# Editing a nanobody against phosphoribosyl-ATP diphosphatase

The target is a bacterial phosphoribosyl-ATP diphosphatase, an enzyme of histidine biosynthesis.

Target sequence, possibly one domain of the protein: MSQIFKELEQMIAERQKQNEPRFYTCRLLTEGTLVERKVNEEAYELIEAAFKGQRGDILYEATDLIFHFLVLLRKYGISLEEIEKELRKRRKDHENR

Starting nanobody: QVQLQESGGGLVQAGGSLRLSCAASGYFGGIDSIGWYRQAPGKEREFVAAIDIDGRTYYADSVKGRFTISRDNAKNTVYLQMNSLKPEDTAVYYCAAGLKIGDLPGYWGQGTQVTVSS

Modelled complex:
């Protein structure tokens, strides 16, 4: 797993402990369905950027989507380690077919 | 991507008032908030107040009830009204833009000195 994603996961976990509403990450973790709605919105924006074909906009919206996705995982207690294990399991299952 | 220009600092007697301004320009993508930090000599920079894109306001405990942050969207300017000033409020005040990703301040102004005499 890329070191930057592990660093973001650690920052998000620390924000969850702090629970300081001035931090956007804290609001995503605690406000109703906010992070779920943001994942949906950012996915839509990424798809629109893809239709327009502007590489910089695609990169921008993909980065936003990835961040909100990581916060969503944290809200539901899913770690990047668990995601990594699941991906390796599925790849190994294909190799053994 | 965003430039921040502070103004309004100065010398004021304890119990007095001062209003700081932060004029913002440029591209605001990825910005969640604009706010104020301060740094007294020999101390670390500390959070003072912020206003987010939804208009919610946040304050450090040390300034609650005395400071009010506000925004004029037409001028892209954020204000810090500082009332009931104390000598402990003496510091360089920095305008800062808070990032959505990472929550860290991503852009800083040059700072404006506030000095509160007893």
């Amino acid at each position: 797993m890329s070191q930057i994603f592990k660093e973001l996961e650690q920052m998000i976990a620390e924000r969850q402990k702090q629970n300081e509403p001035r931090f956007y990450t804290c609001r995503l973790l605690t406000e109703g369905t906010l992070v779920e709605r943001k994942v949906n919105e950012e996915a839509y924006e990424l798809i629109e950027a893809a239709f327009k074909g502007q590489r910089g906009d695609i990169l921008y919206e993909a980065t936003d989507l990835i961040f909100h996705f990581l916060v969503l995982l944290r809200k539901y207690g899913i770690s990047l380690e668990e995601i990594e294990k699941e991906l390796r399991k599925r790849r190994k299952d294909h190799e053994n077919r | 991507q965003v430039q921040l220009q502070e103004s309004g600092g100065g010398l004021v007697q304890a119990g007095g008032s001062l209003r700081l301004s932060c004029a913002a320009s440029g591209y605001f993508g990825g910005i969640d908030s604009i706010g104020w930090y301060r740094q007294a000599p020999g101390k670390e920079r500390e959070f003072v107040a912020a206003i987010d894109i939804d208009g919610r306001t946040y304050y450090a405990d040390s300034v609650k009830g005395r400071f009010t942050i506000s925004r004029d969207n037409a001028k892209n300017t954020v204000y810090l009204q500082m009332n009931s000033l104390k000598p402990e409020d003496t510091a360089v005040y920095y305008c800062a833009a808070g990032l959505k990703i990472g929550d860290l301040p991503g852009y800083w102004g040059q700072g404006t000195q506030v000095t509160v005499s007893s």

The site on the target includes helix residues R15, Y24, T25, R27, Y60 and F67, and loop residues P21, R22, F23 and E31. Numbering runs sequentially along each chain, not by an antibody scheme. All structures and binding changes here are computational predictions, not laboratory observations.

Each trial edits the parent, the best nanobody so far. CDR1, CDR2 and CDR3 are its binding loops.

## Trial 1: D103N

In CDR3, D103 forms a salt bridge with target R15, packs against R15 and F23, and hydrogen-bonds to the T25 side chain and the Y24 and T25 backbone. What does a neutral amide do here?

Result: The variant is predicted to bind worse. N103 touches target M11 and makes a backbone hydrogen bond to R15, but the old network is gone. Since the shape hardly changes, the charge probably matters.

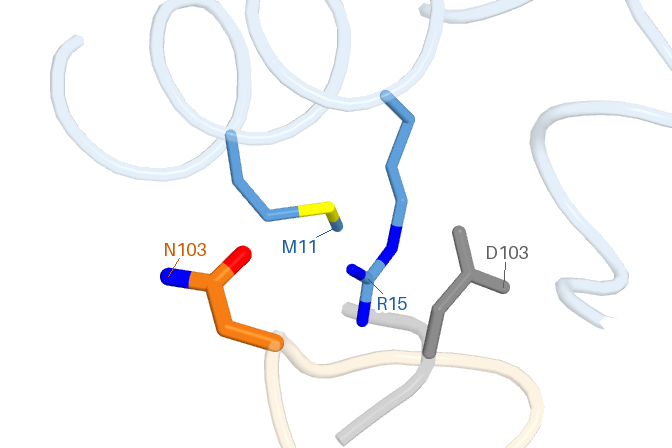
D103N near target M11 and R15 (blue), with the old side chain gray, the new one orange and the old binder laid onto the new pose. Throughout, dashed lines are the polar contacts of just the one model drawn; only those that persist from model to model count as bonds in the text.

## Trial 2: G30W, R56Y, D103E

The backbone of CDR1 G30 hydrogen-bonds to target Y60, CDR2 R56 pairs with target E31, and D103 pairs with target R15. How do two aromatics and a longer acid fare?

Result: The combination is computed to be highly unfavorable. No reliable pose emerges, and the edits cannot be judged separately.

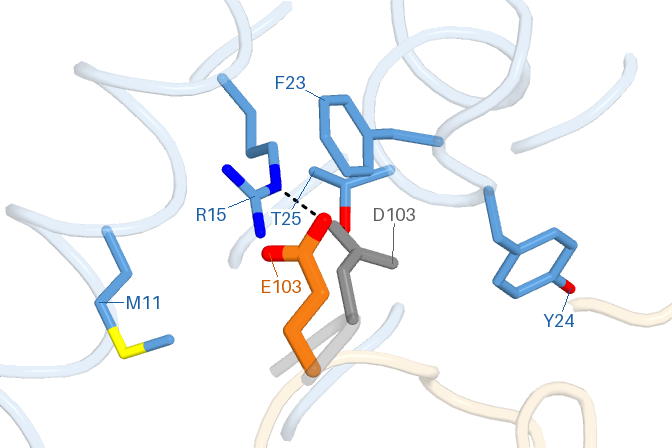
D103E with target M11, R15, F23, Y24 and T25.

## Trial 3: G30D, I53T, D54L

G30 meets target Y60 through its backbone, while I53 and D54 in CDR2 make no lasting target contact. What happens when CDR1 gains an acid and CDR2 takes threonine and leucine?

Result: These edits are expected to help, and all three pass into the new parent. D30 keeps the backbone bond to Y60, and binder G29 adds its own. T53 and L54 remain off the interface. CDR1 may settle better against Y60, but no single edit can take the credit.

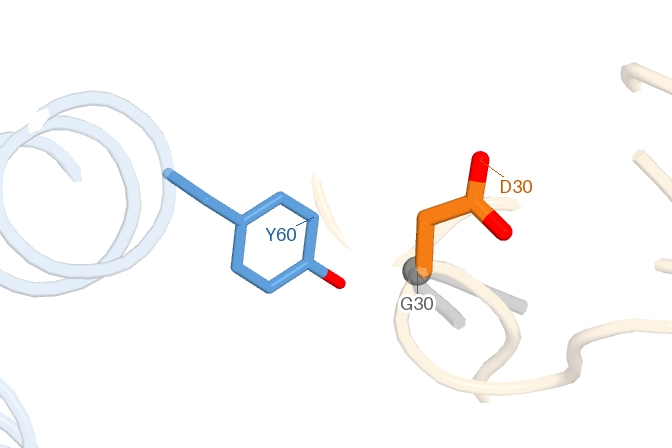
G30D beside target Y60.

## Trial 4: D30Y, R56S, Y58R

D30 bonds to target Y60 through its backbone, R56 pairs with target E31, and CDR2 Y58 lies against target P21, R22 and R27. What follows from removing the first two charges and adding one at 58?

Result: Predicted binding is far worse, with no dependable placement of the nanobody. Losing the salt bridge and bringing arginine toward the target's arginines could both contribute.

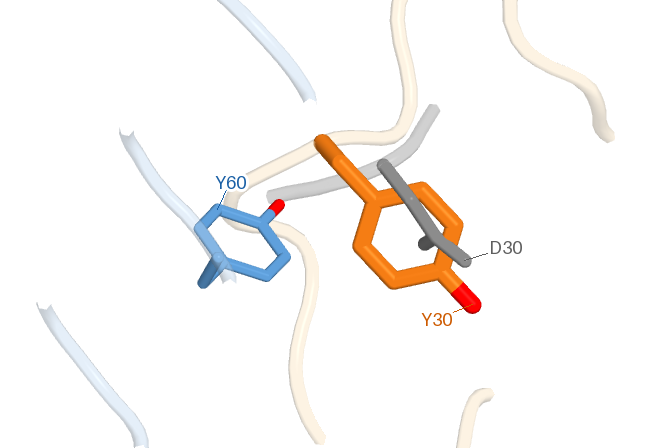
D30Y near target Y60, with the variant laid onto the earlier pose.

## Trial 5: Y58S

Binder Y58 rests on target P21, R22 and R27. What if the position keeps a hydroxyl but has no ring?

Result: This edit alone is expected to hurt greatly. The pose becomes uncertain. The ring likely offers a broad surface for the proline and the arginine side chains, which serine is too small to supply.

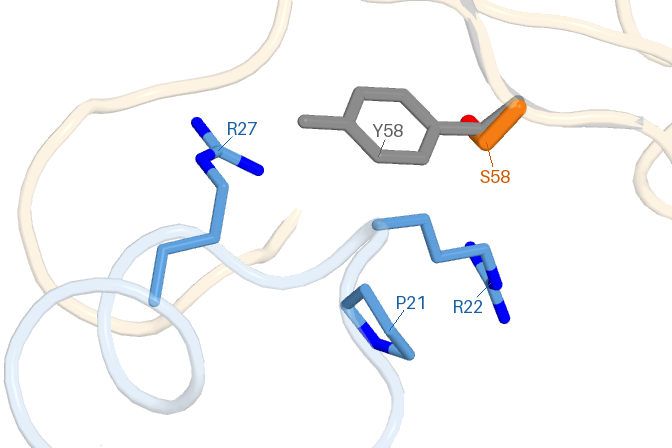
Y58S overlaid on the earlier pose, with target P21, R22 and R27.

## Trial 6: D103E

Binder D103 pairs with target R15, touches F23 and hydrogen-bonds to Y24 and T25. How does the same charge do on a side chain one carbon longer?

Result: Glutamate is computed to be strongly unfavorable, and the complex has no trustworthy arrangement. Together with D103N, this suggests that the site selects for both charge and reach, as hydrogen bonds to a backbone demand precise geometry.

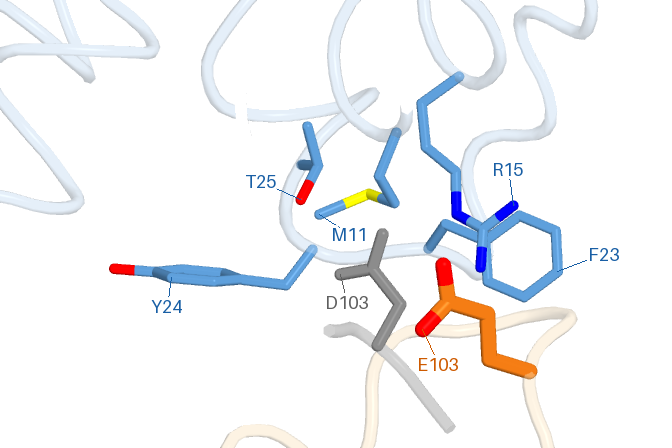
D103E overlaid on the earlier pose, with target M11, R15, F23, Y24 and T25.

## Trial 7: Y27L

In CDR1, Y27 packs against target Y60 and hydrogen-bonds to it. What does a nonpolar, aliphatic replacement do?

Result: The leucine variant is predicted to bind worse. L27 makes no persistent target contact, although binder Y58 gains a hydrogen bond to target R27. Leucine probably lacks the reach and polar tip needed to engage Y60.

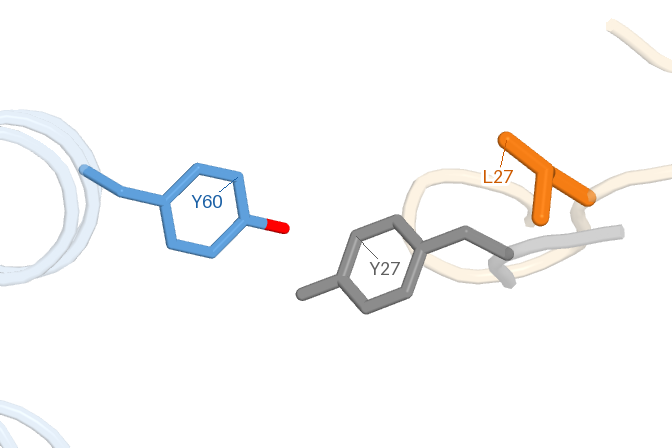
Y27L beside target Y60.

## Trial 8: R56K, K100R, D103L

R56 pairs with target E31, CDR3 K100 leans on target Y24, and D103 links target R15, Y24 and T25. What comes of swapping the bases and making 103 hydrophobic?

Result: The set is expected to hurt badly, and its contacts cannot be assigned. Leucine cannot reproduce aspartate's polar bonds, a plausible cause that this trial does not isolate.

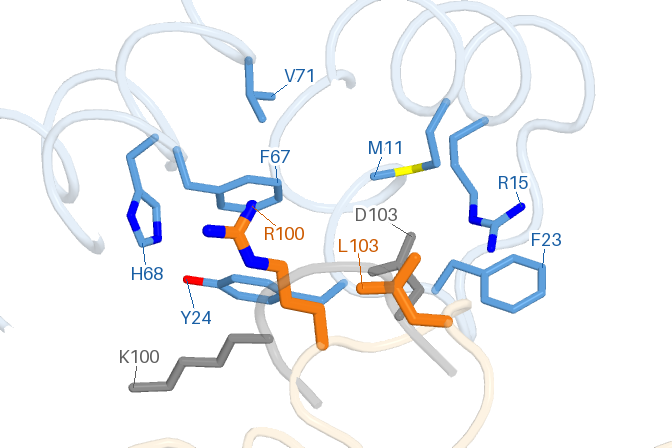
D103L and K100R overlaid on the earlier pose, with target residues including R15, F23, Y24 and F67.

## Trial 9: Y27F, G29F, G102N

Binder Y27 and the G29 backbone hydrogen-bond to target Y60, and the backbone of CDR3 G102 bonds to target R15. What is the effect of removing a hydroxyl and giving both glycines side chains?

Result: Together the edits are computed to be very unfavorable. No clear pose is found. The lost hydroxyl, crowding or altered loop shapes could each be responsible.

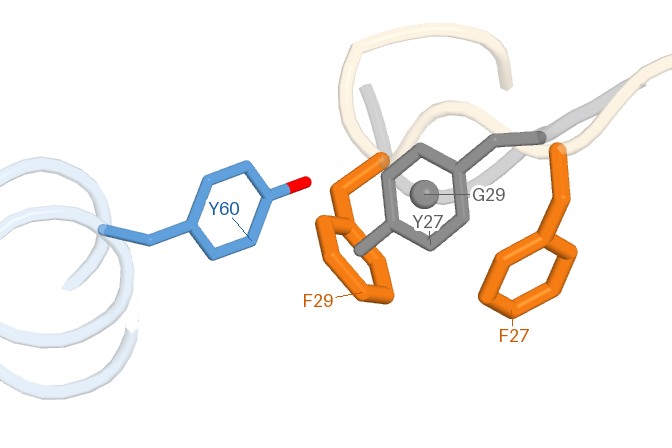
G29F and Y27F overlaid on the earlier pose, near target Y60.

## Trial 10: G102D

Binder G102 makes a backbone hydrogen bond to target R15. How does an acid fare near that arginine?

Result: The design is predicted to bind much worse. D102 keeps the backbone bond and touches target M11, but forms no salt bridge. In CDR1, Y27 loses its packing and D30 its backbone bond with target Y60. Fitting a charge beside nonpolar methionine may shift the whole nanobody.

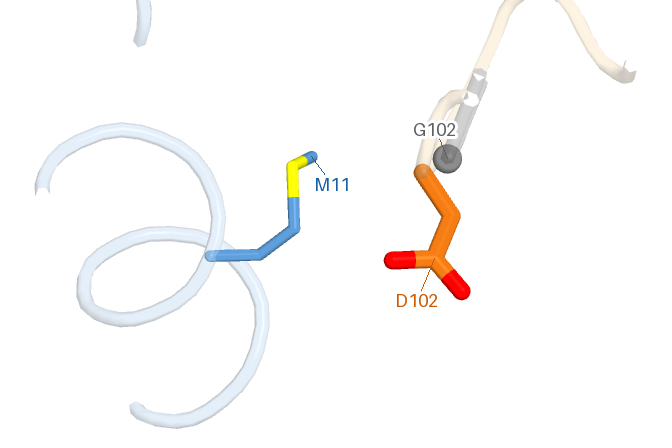
G102D beside target M11.

## Trial 11: D30Y, Y58D, K100W

D30 bonds to target Y60, Y58 covers target P21, R22 and R27, and K100 touches target Y24. What happens with aromatics at 30 and 100 and an acid at 58?

Result: This trio is expected to hurt severely, leaving the binding mode unresolved. Loss of the Y58 ring could be enough, given Y58S, though the other edits may contribute.

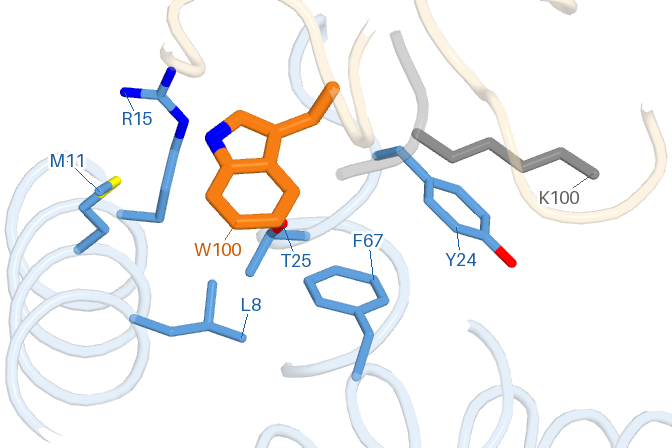
K100W with target L8, M11, R15, Y24, T25 and F67.

## Trial 12: G98I

G98, near the start of CDR3, has no stable contact with the target. What does a branched, hydrophobic side chain do there?

Result: The variant is predicted to bind far better and becomes the parent. I98 makes no stable target contact either. Binder D30 exchanges its backbone bond to target Y60 for a side-chain hydrogen bond and packing, while binder D52 stops packing against target R27. These shifts do not readily explain so large a gain. Isoleucine may steady CDR3 in a shape that suits the site.

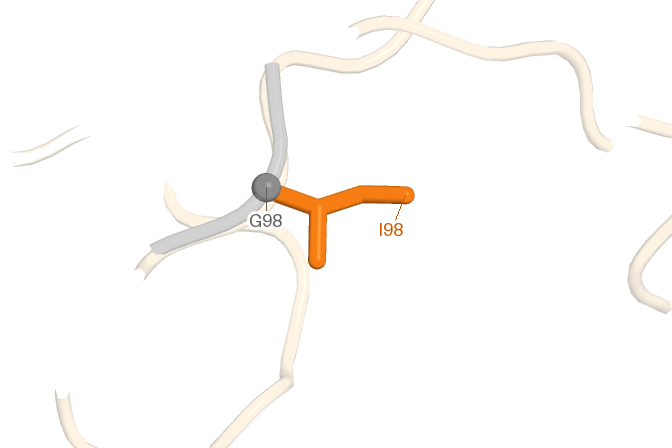
G98I, with no target residue close enough to draw.

## Trial 13: D52E, I101D, D103T

CDR2 D52 only grazes target R27, CDR3 I101 packs against target F67, and D103 holds target R15, Y24 and T25. How does the design respond to a longer acid at 52 and an acid moved from 103 to 101?

Result: The changes are computed to be highly unfavorable, with no credible pose. Placing a charge against F67 and dismantling the D103 network are both likely costs.

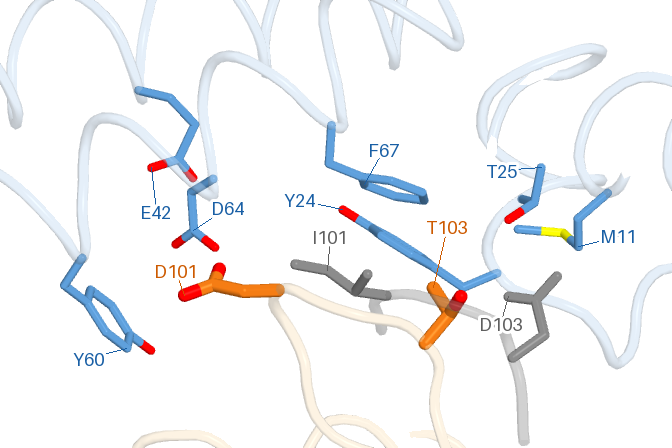
D103T and I101D overlaid on the earlier pose, with target residues including Y24, T25, D64 and F67.

## Trial 14: K100R

Binder K100 lies against target Y24. What changes when arginine carries the positive charge?

Result: Predicted binding is about the same, so the parent keeps lysine. R100 still touches Y24 and adds a salt bridge to target D64. The cost of stripping water from the charges may cancel their attraction.

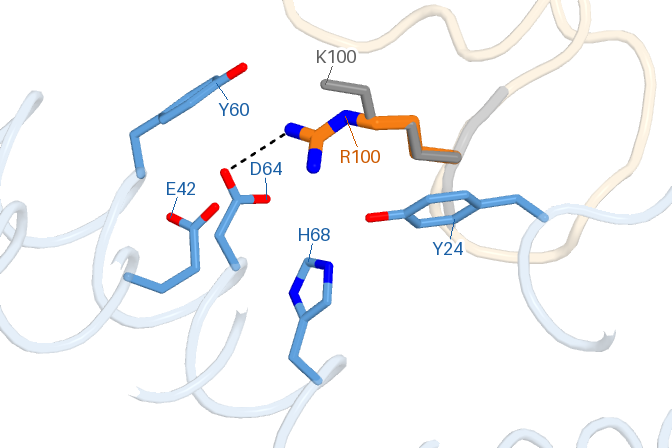
K100R with target Y24, E42, Y60, D64 and H68.

## Trial 15: G102E

In this parent, G102 just brushes target M11, R15 and F67. What does a long acidic side chain do in that space?

Result: Glutamate is expected to hurt considerably. E102 packs against target L8 and M11 and makes a backbone hydrogen bond to R15. Binder Y27 loses its hydrogen bond to target Y60, while D30 regains a backbone bond there. As with G102D, an acid meets nonpolar residues and CDR1 contacts change, so bulk, charge or lost flexibility may be the cause.

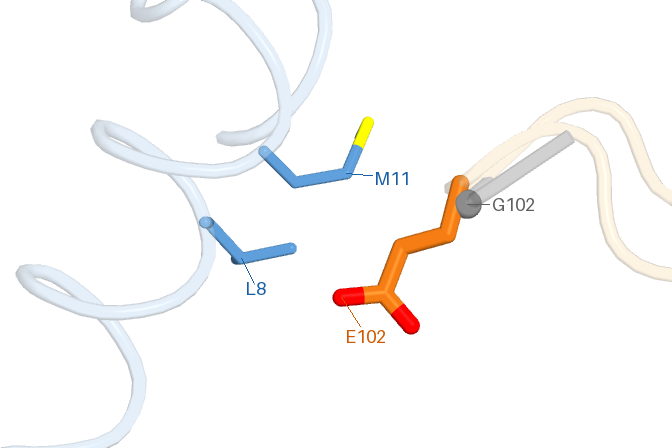
G102E beside target L8 and M11.

## Trial 16: D30I, R56K, Y58E

Binder D30 engages target Y60 near the like-charged D64. R56 pairs with target E31 close to R27, and Y58 rests on target P21 and R22. How do isoleucine, lysine and glutamate compare?

Result: The variant is predicted to bind far worse and cannot be placed with confidence. Removal of the Y58 ring is again a suspect, though it is not separated from the other edits.

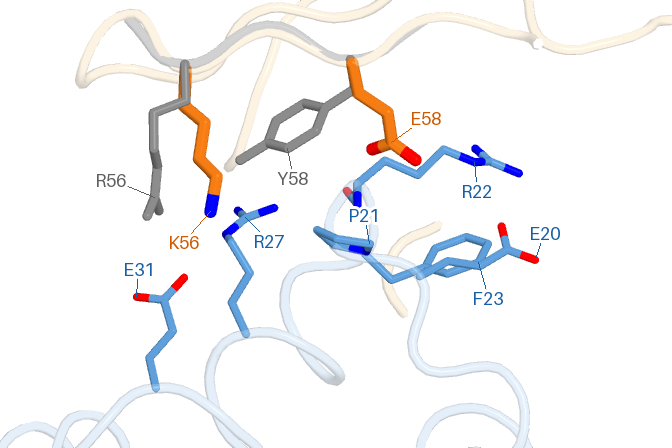
Y58E and R56K overlaid on the earlier pose, with target residues including P21, R22, R27 and E31.

## Trial 17: D32I, D52W, D103Q

CDR1 D32 touches target Y24 and forms a salt bridge with target R27, which binder D52 skims. D103 bonds to target R15, Y24 and T25. What if all three acids become neutral?

Result: The combination is computed to be strongly unfavorable, and no convincing complex emerges. Losing the charge partners of target R15 and R27 is a likely reason.

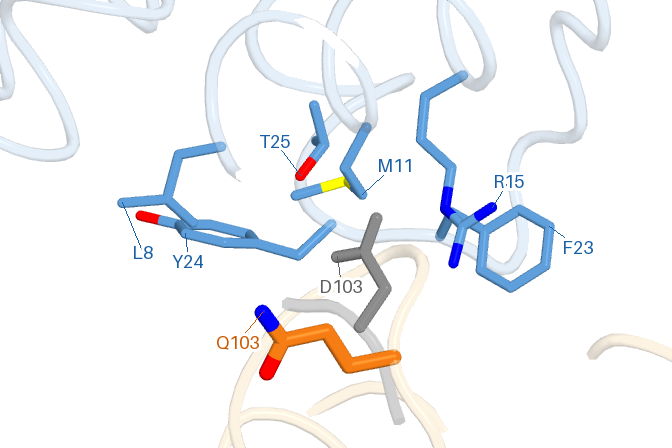
D103Q overlaid on the earlier pose, with target residues including R15, F23, Y24 and T25.

## What this target wants from a binder

The best design carries G30D, I53T, D54L and G98I. It has a confidently modelled interface and is predicted to bind far better than the start.

Final nanobody: QVQLQESGGGLVQAGGSLRLSCAASGYFGDIDSIGWYRQAPGKEREFVAAIDTLGRTYYADSVKGRFTISRDNAKNTVYLQMNSLKPEDTAVYYCAAILKIGDLPGYWGQGTQVTVSS

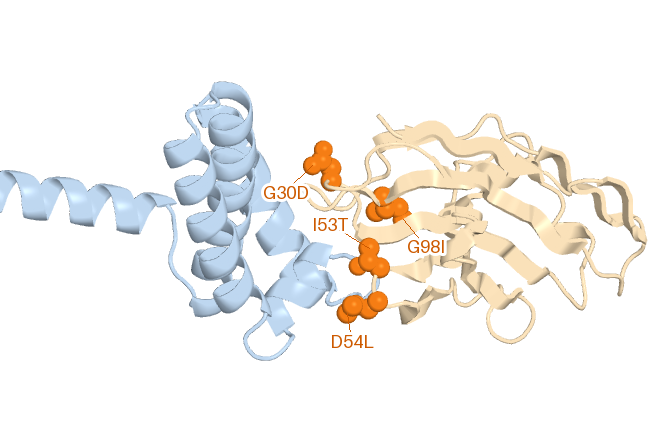
The final complex, with the target pale blue, the binder pale orange and side chains that differ from the start as orange spheres.

The predictions favor aspartate at binder position 103, facing target R15, Y24 and T25. They also favor tyrosine at 58, against target P21 and R22, and tyrosine at 27, which joins D30 in engaging target Y60. Isoleucine is strongly preferred to glycine at 98, even without direct contact, while position 100 accepts lysine or arginine against target Y24.

The modelled interface also pairs binder D32 with target R27 and binder R56 with target E31, and sets binder I101 against target F67 and framework F47 against target R22. None of these is edited alone, so their individual worth is uncertain.

The predictions argue against neutralizing or lengthening binder D103, removing the ring at 27 or 58, and replacing G102 with an acid. They favor preserving these positions and exploring the loop residues around them.